# Design review: a minibinder against an Asteraceae UDP-glycosyltransferase

The starting design is a 65-residue minibinder that lays its fourth strand alongside a strand of the target, a UDP-glycosyltransferase from Asteraceae (possibly a single domain of it). Every structure and binding outcome here is computed, not measured.

Target sequence: MAEHGGRRWRLVLTSTPFQGHMSHMLHLATFLHSKGFSITMAHSDLNRPDPSNHPGLTFLPLRDNLSATTDFAGVSQFLQTLNDNCRPHFQQYLVQIMNSQKEASASEKESIVVIHDNLMFFAGSVADDLGLPSIILRTSSASFFTAINIIPQLLEQGRFPVQGIPTFKFSFRNKSD

Starting binder: MFTVLSFYFDEDTNSFYVILEDDDGTIYELPVKVGSGKRMVFNLNEDDEIVDVEIKKRSEIEKEL

Predicted complex (target, then binder):
């Protein structure tokens, strides 16, 4: 496992079971794994990735209590039910791996980041409750989000490194806010 | 477009950082204080490249759903 910023990182990724969203998340997972991150892919049973196509990734099928015969009035009800049902098992998993870090040696310790698409908001909520950092992915297959946020607001929301970094070294941390 | 270079955590400020490089080679350190109610948002294009990064309140993100 590669270290980033002097830490080993486990990225816990989760995506809605829609084919486009799952494909984007798996592409990201594969890329991040190639950069040395440890990856857990938490997924609904409604769309199970084939683990043989993704060696080195850990897969966590979430207990969503849904089946192909479950009827929903619409996509909103489906998404809400999926989020509500996935939350307890996702939280259980995160608590389990956080507890295992208490017994890990320094070389085996992993810091945890939750990464989820914007429709799996239960994952961000659980990360908040547990004090873990999280990242939300918005994909271009939801083109409305792309159009809203393409404006160059990066300069207002992102902060440039303040310390002079000699040549090609990493950027220094920003001061508190 | 942005490339993720690394993550790190500053225990003194309880802040999670993502280190990004843009196409011009400019390096960004984007902090989010854990527990602040804010989230980092990566916006991806059709090729799964990061085209924008935002730091937004969770309440703002939920309103967009």
């Amino acid at each position: 496992m590669a270290e980033h910023g002097g830490r080993r990182w486990r990225l816990v990724l989760t995506s809605t079971p829609f084919q486009g969203h799952m494909s984007h998340m798996l592409h990201l997972a594969t890329f991040l794994h190639s950069k040395g991150f440890s990856i857990t892919m938490a997924h609904s049973d409604l769309n199970r990735p084939d683990p043989s196509n993704h060696p080195g990734l850990t897969f966590l099928p979430l207990r969503d209590n849904l089946s192909a015969t479950t009827d929903f009035a619409g996509v909103s009800q489906f998404l809400q039910t999926l989020n509500d049902n996935c939350r307890p098992h996702f939280q259980q998993y995160l608590v389990q791996i956080m507890n295992s870090q208490k017994e890990a040696s320094a070389s085996e310790k992993e810091s945890i980041v939750v990464i989820h698409d914007n429709l799996m908001f239960f994952a961000g909520s659980v990360a908040d409750d547990l004090g873990l950092p999280s990242i939300i992915l918005r994909t271009s297959s939801a083109s409305f989000f792309t159009a809203i946020n393409i404006i160059p607001q990066l300069l207002e929301q992102g902060r440039f490194p303040v310390q002079g970094i000699p040549t090609f070294k990493f950027s220094f941390r920003n001061k508190s806010d | 477009m942005f490339t993720v270079l690394s993550f790190y955590f500053d225990e003194d400020t309880n802040s999670f950082y993502v280190i990004l490089e843009d196409d011009d080679g400019t390096i960004y350190e984007l902090p989010v204080k854990v527990g602040s109610g804010k989230r980092m948002v990566f916006n991806l294009n059709e090729d799964d490249e990061i085209v924008d990064v935002e730091i937004k309140k969770r309440s703002e993100i939920e309103k967009e759903l």

Binder M40, F42 and L44 make backbone hydrogen bonds to target I136 and R138. Beside this pairing, binder F7 and F16 cover a hydrophobic patch around target W9 and I135. Binder R39 and R58 form salt bridges with target D128, and binder D48 reaches the target helix carrying H24 and H27.

Each round applies swaps to the reference, meaning the best binder so far.

## The paired strand and its flanks

Round 1 tries M40W, where the methionine contributes only a backbone bond to target I136. The modelled interface after the swap is plausibly more stable, and this becomes the reference. W40 keeps the bond and rests against target I135. Added hydrophobic burial may help, although the pose also shifts and brings new contacts with target H4 and G124.

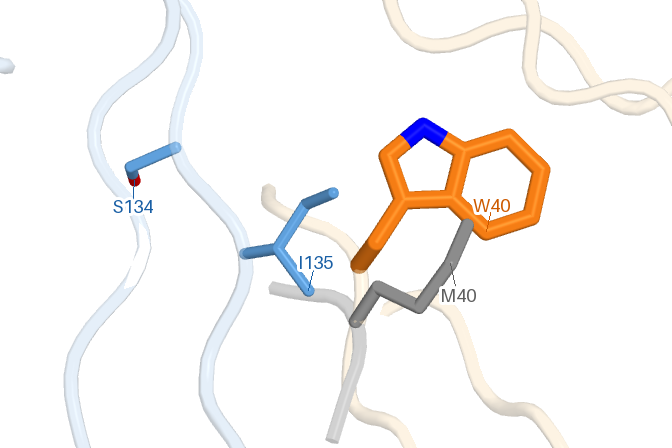
M40W beside target S134 and I135, with the old side chain gray, the new one orange and target residues blue. Here and below, any dashes link polar atoms that lie close in one sampled model; a bond that most other predictions lack is treated as absent in the text.

Round 2 tries D48G+R58K. D48 hydrogen-bonds to target H24, while R58 lies against target G124 and S125 and pairs with D128. Checked in silico, this looks like a binder downgrade and is dropped. K58 keeps the salt bridge without the packing, and G48 only grazes target H24, which gains a backbone bond from binder E46. Losing arginine's broader contact may be the cost, but neither swap is isolated.

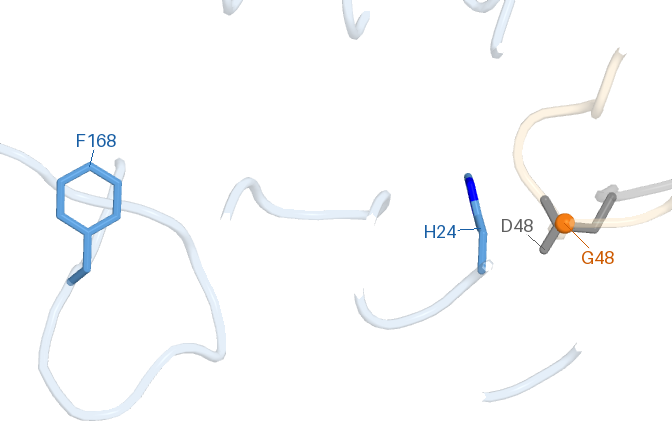
D48G with target H24 and F168.

Round 3 tries V34H+W40H. V34 sits in a loop against target G131 and P133, and W40 covers target I135. Taken together, the swaps appear to strongly disfavor predicted binding, so the reference stands. The variant has no reliable pose. Polar histidines may suit these largely nonpolar surfaces poorly.

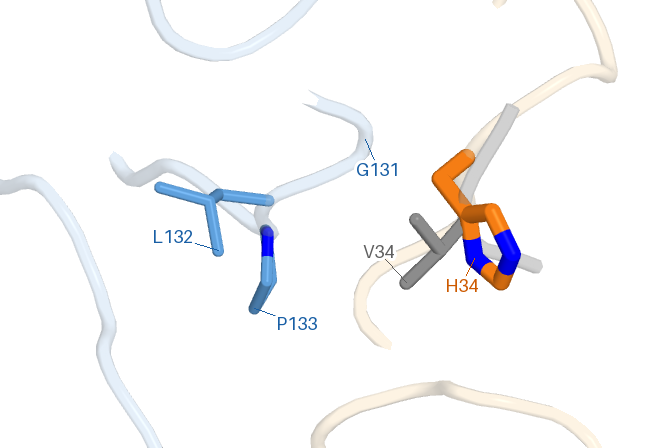
V34H laid onto the earlier pose, near target G131, L132 and P133.

Round 4 tries F9L+N43D. F9, on the first strand, contacts target R7 and W9, while N43, on the paired strand, hydrogen-bonds to target R138. After these swaps, predicted affinity is higher, and both carry forward. D43 forms a salt bridge with target R138, L9 makes little contact, and binder V41 and L65 gain packing. Matching the arginine's charge is a plausible reason, though F9L may contribute.

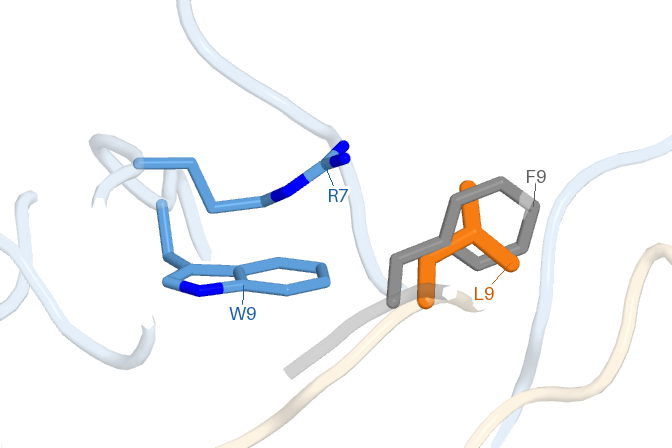
F9L beside target R7 and W9.

## The hydrophobic patch

Round 5 tries S6N+F42I. S6 only brushes target H4 and F37, while F42 covers target I135 and L137 from the paired strand. The modelled interface is plausibly much less stable, and the pair is discarded. N6 hydrogen-bonds to target H4, I42 retains the phenylalanine's partners, and binder V41 loses target I136. These modest changes do not explain so large a drop.

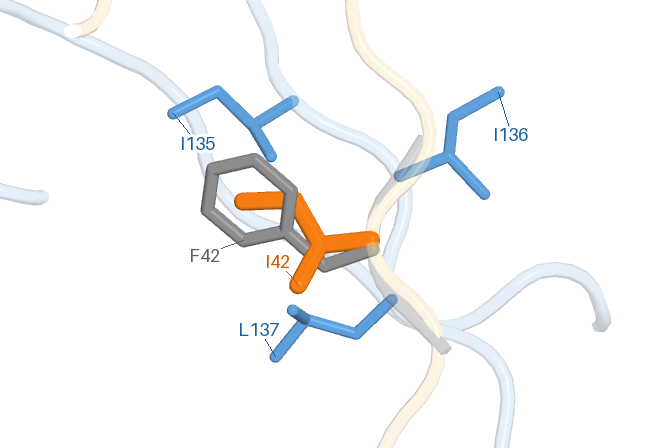
F42I against target I135, I136 and L137.

Round 6 tries F16L+W40M. F16, on the second strand, contacts target W9, V113, P133 and I135, the last shared with binder W40. In silico this looks like a major downgrade, leaving the reference unchanged. No dependable pose emerges. Restoring methionine undoes round 1, and leucine may fill the patch less fully than an aromatic ring.

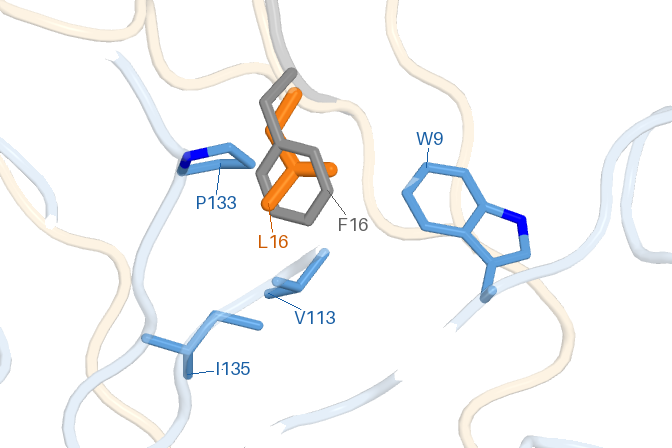
F16L among target W9, V113, P133 and I135.

Round 7 tries F7A+F16L. F7 lies against target W9, L11, F37 and I135, sharing the patch with F16. Together, the swaps appear to weigh heavily against predicted binding, and neither is kept. The binder cannot be placed with confidence, probably because shrinking both rings removes too much hydrophobic cover.

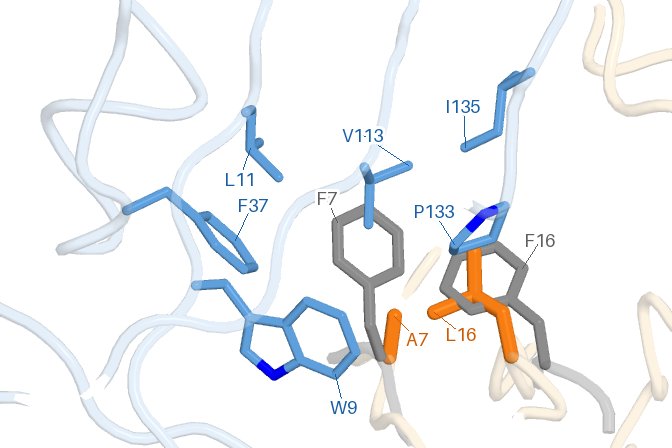
F7A+F16L laid onto the earlier pose, with target W9, L11, F37, V113, P133 and I135.

## The binder helix and the opposite loop

Round 8 tries F7I+E62Y, changing the same first-strand ring and a helix glutamate that touches target F121. Predicted affinity is about the same, so the reference stays. I7 keeps target W9 and F37 but loses L11 and I135. Y62 contacts target F121 and I136 and bonds to the backbone of target N118, while binder R58 and E64 lose their salt bridges. Gains and losses may cancel.

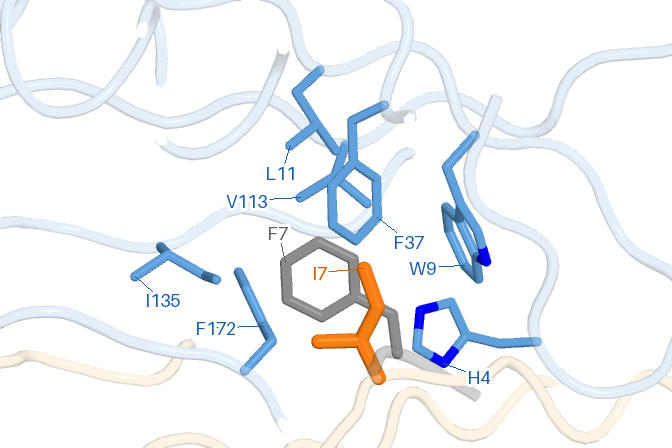
F7I with surrounding target residues, including W9, L11, F37 and I135.

Round 9 tries R39L+R58S. Both arginines pair with target D128, and R39 also hydrogen-bonds to target S134. The modelled interface is plausibly far less stable, and the swaps are dropped. There is no trustworthy pose to inspect, but removing both positive partners of target D128 is a likely cause.

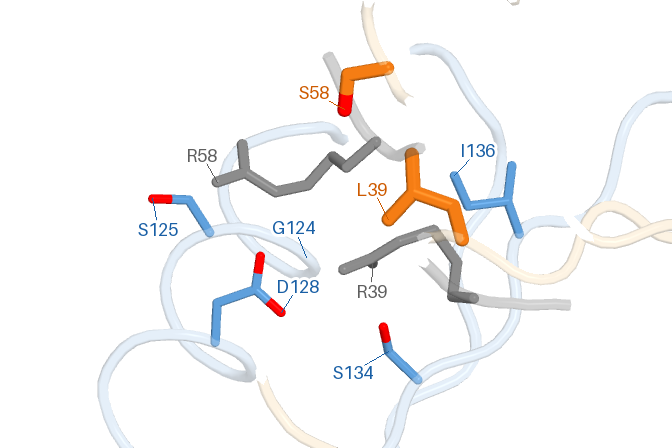
R39L+R58S laid onto the earlier pose, near target G124, S125, D128, S134 and I136.

Round 10 tries W40I+D48G. W40 rests on target I135, and loop residue D48 now hydrogen-bonds to target H24 and H27. Checked in silico, the pair looks like an upgrade and becomes the reference. I40 keeps only the backbone bond, and G48 hardly meets the target helix. The pose shifts, however, bringing binder T3, V4 and V18 onto target F31, L32 and I135, respectively. This new packing may outweigh the lost contacts. Since G48 also appears in round 2, its value may depend on the accompanying swap.

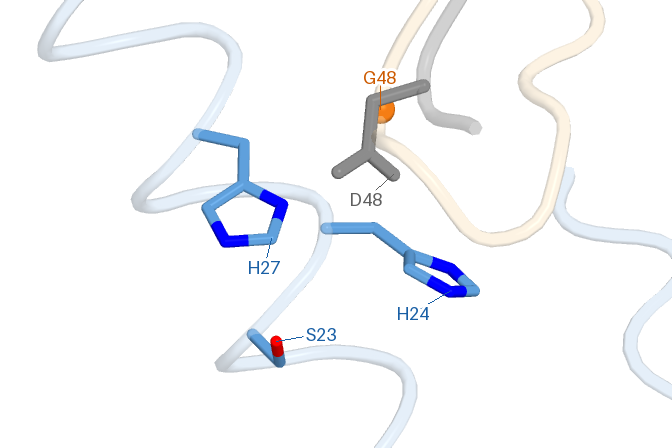
D48G beside target S23, H24 and H27.

Round 11 tries G37N+I61V. Loop residue G37 has no persistent target contact, while I61 in the helix touches target I136. Taken as a pair, the swaps appear to favor predicted binding, and both are kept. N37 still has no steady partner. V61 retains its packing, binder V61 and E64 gain backbone hydrogen bonds to target N118, and binder I50 reaches target L28. The smaller valine may let the helix settle closer, though an indirect effect of N37 is possible.

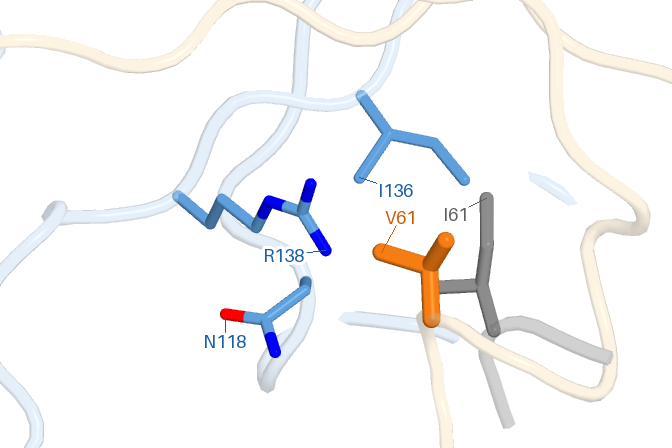
I61V with target N118, I136 and R138.

## Across the binder sheet

Round 12 tries F16L+R39Q. F16 spans the hydrophobic patch, and R39 engages target D128, S134 and I136. Afterward, predicted affinity is much lower, and the reference holds. L16 loses target V113 and I135, while Q39 keeps the hydrogen bond to target S134 but not the salt bridge. Thinner packing, lost charge pairing or both could be responsible.

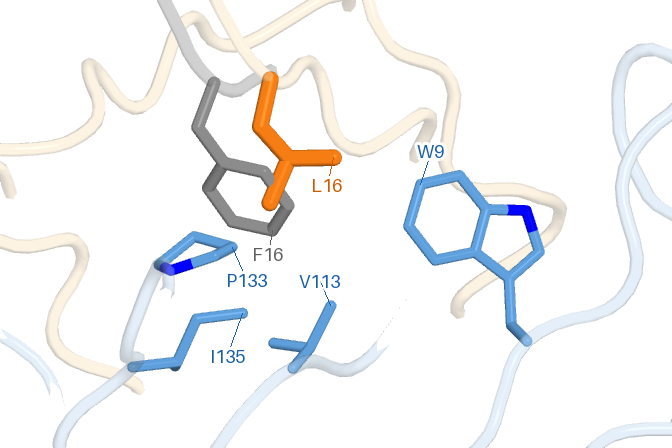
F16L facing target W9, V113, P133 and I135.

Round 13 tries I40V+F42W. Both positions bond to the target strand through their backbones, and F42 also covers target I135 and L137. The modelled interface is plausibly as stable as before, and the pair is not adopted. The backbone bonds persist, and W42 additionally reaches target L28 and I115. There seems to be room for a larger ring, without a clear benefit in this combination.

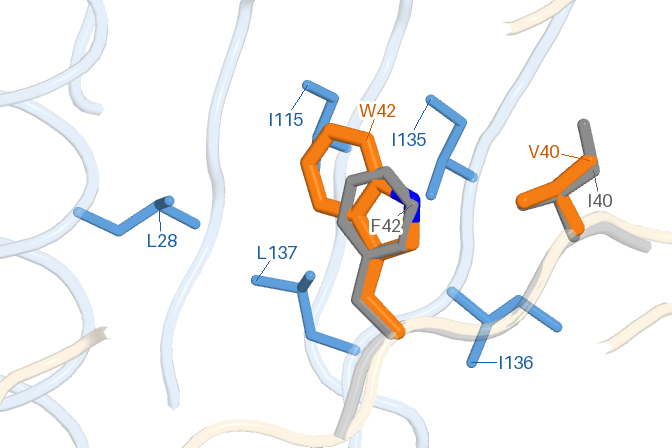
I40V+F42W with target L28, I115, I135, I136 and L137.

Round 14 tries S6Y+V18Y, where S6 touches target H4 and V18 touches target I135. The computational check suggests a severe downgrade, so neither carries forward. Each tyrosine keeps the same partner, but the pose shifts, and binder I50 loses target L28 as binder L44 gains target T139. The added bulk may force a less favorable seating.

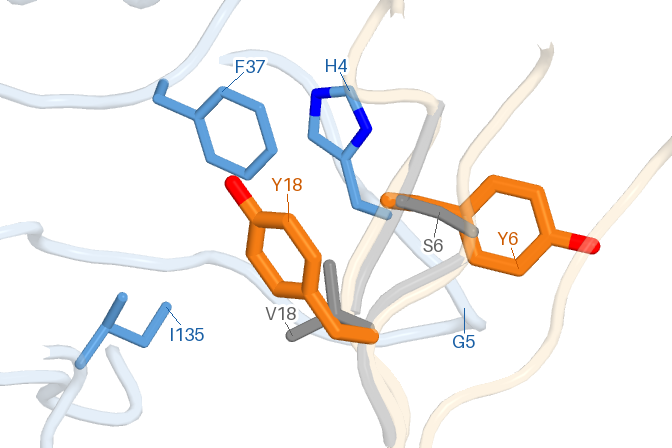
S6Y+V18Y near target H4, G5, F37 and I135, with the old binder laid onto the new pose.

## Around target R138

Round 15 tries K56R on the fifth strand, where the lysine lies near the similarly charged target R138. Taken on its own, the swap appears binding-neutral in the prediction and is not kept. Binder E46 gains contact with target H24, but R56 presumably leaves any repulsion in place.

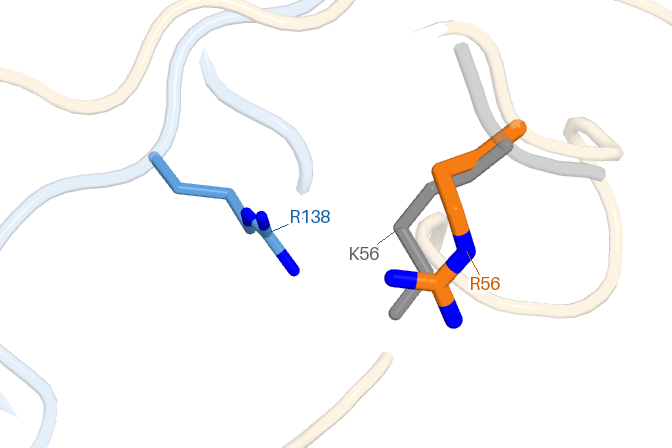
K56R beside target R138.

Round 16 tries D43E+L44A. D43 forms a salt bridge with target R138, while L44 bonds to that residue's backbone and touches target L137. Expected affinity is about the same, and the reference remains. Both new residues make only glancing contact, and binder E54 loses its salt bridge. New hydrogen bonds from binder N45 and R58 to target H24 and S125 may compensate, though the contacts do not fully explain this tolerance.

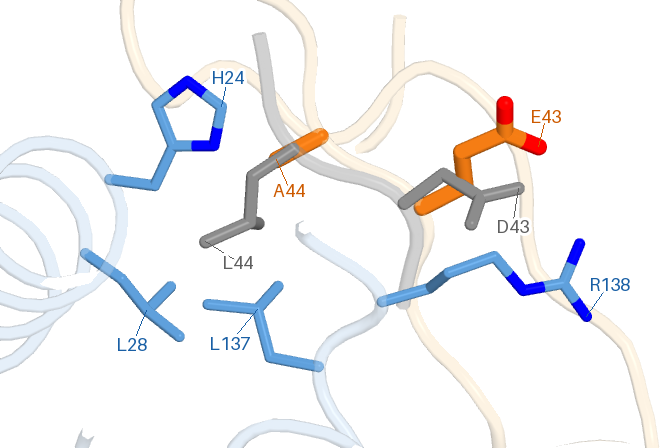
D43E+L44A with target H24, L28, L137 and R138.

## The whole interface

The best design is the reference from round 11, which carries F9L+G37N+M40I+N43D+D48G+I61V relative to the start. Its interface is confidently modelled, and its predicted binding is far better than the starting design's.

Final binder: MFTVLSFYLDEDTNSFYVILEDDDGTIYELPVKVGSNKRIVFDLNEDGEIVDVEIKKRSEVEKEL

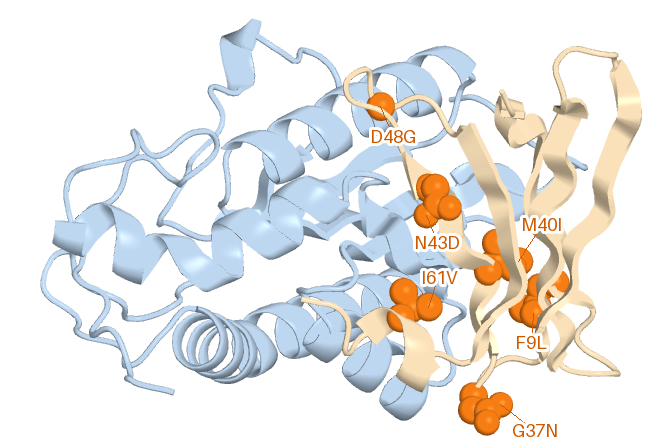
The final complex, with the target pale blue, the binder pale orange and side chains that differ from the start as orange spheres.

The predictions favor a binder strand paired with target I136 and R138, with hydrophobic cover around target W9 and I135. Binder F16 and an aromatic residue at 42 are the safest choices: every variant with a smaller side chain at either site fares much worse, though always alongside another swap. Position 7 appears to need hydrophobic bulk, and compact nonpolar residues serve at 18, 34, 40 and 61, with tryptophan also suiting 40.

They also favor keeping binder R39 and R58 opposite target D128. An acid at binder 43 suits target R138, although that salt bridge appears dispensable, as do the hydrogen bonds of binder D48. The combinations to avoid are histidines at 34 and 40, tyrosines at 6 and 18, and any that strip the hydrophobic patch or leave target D128 without its positive partners.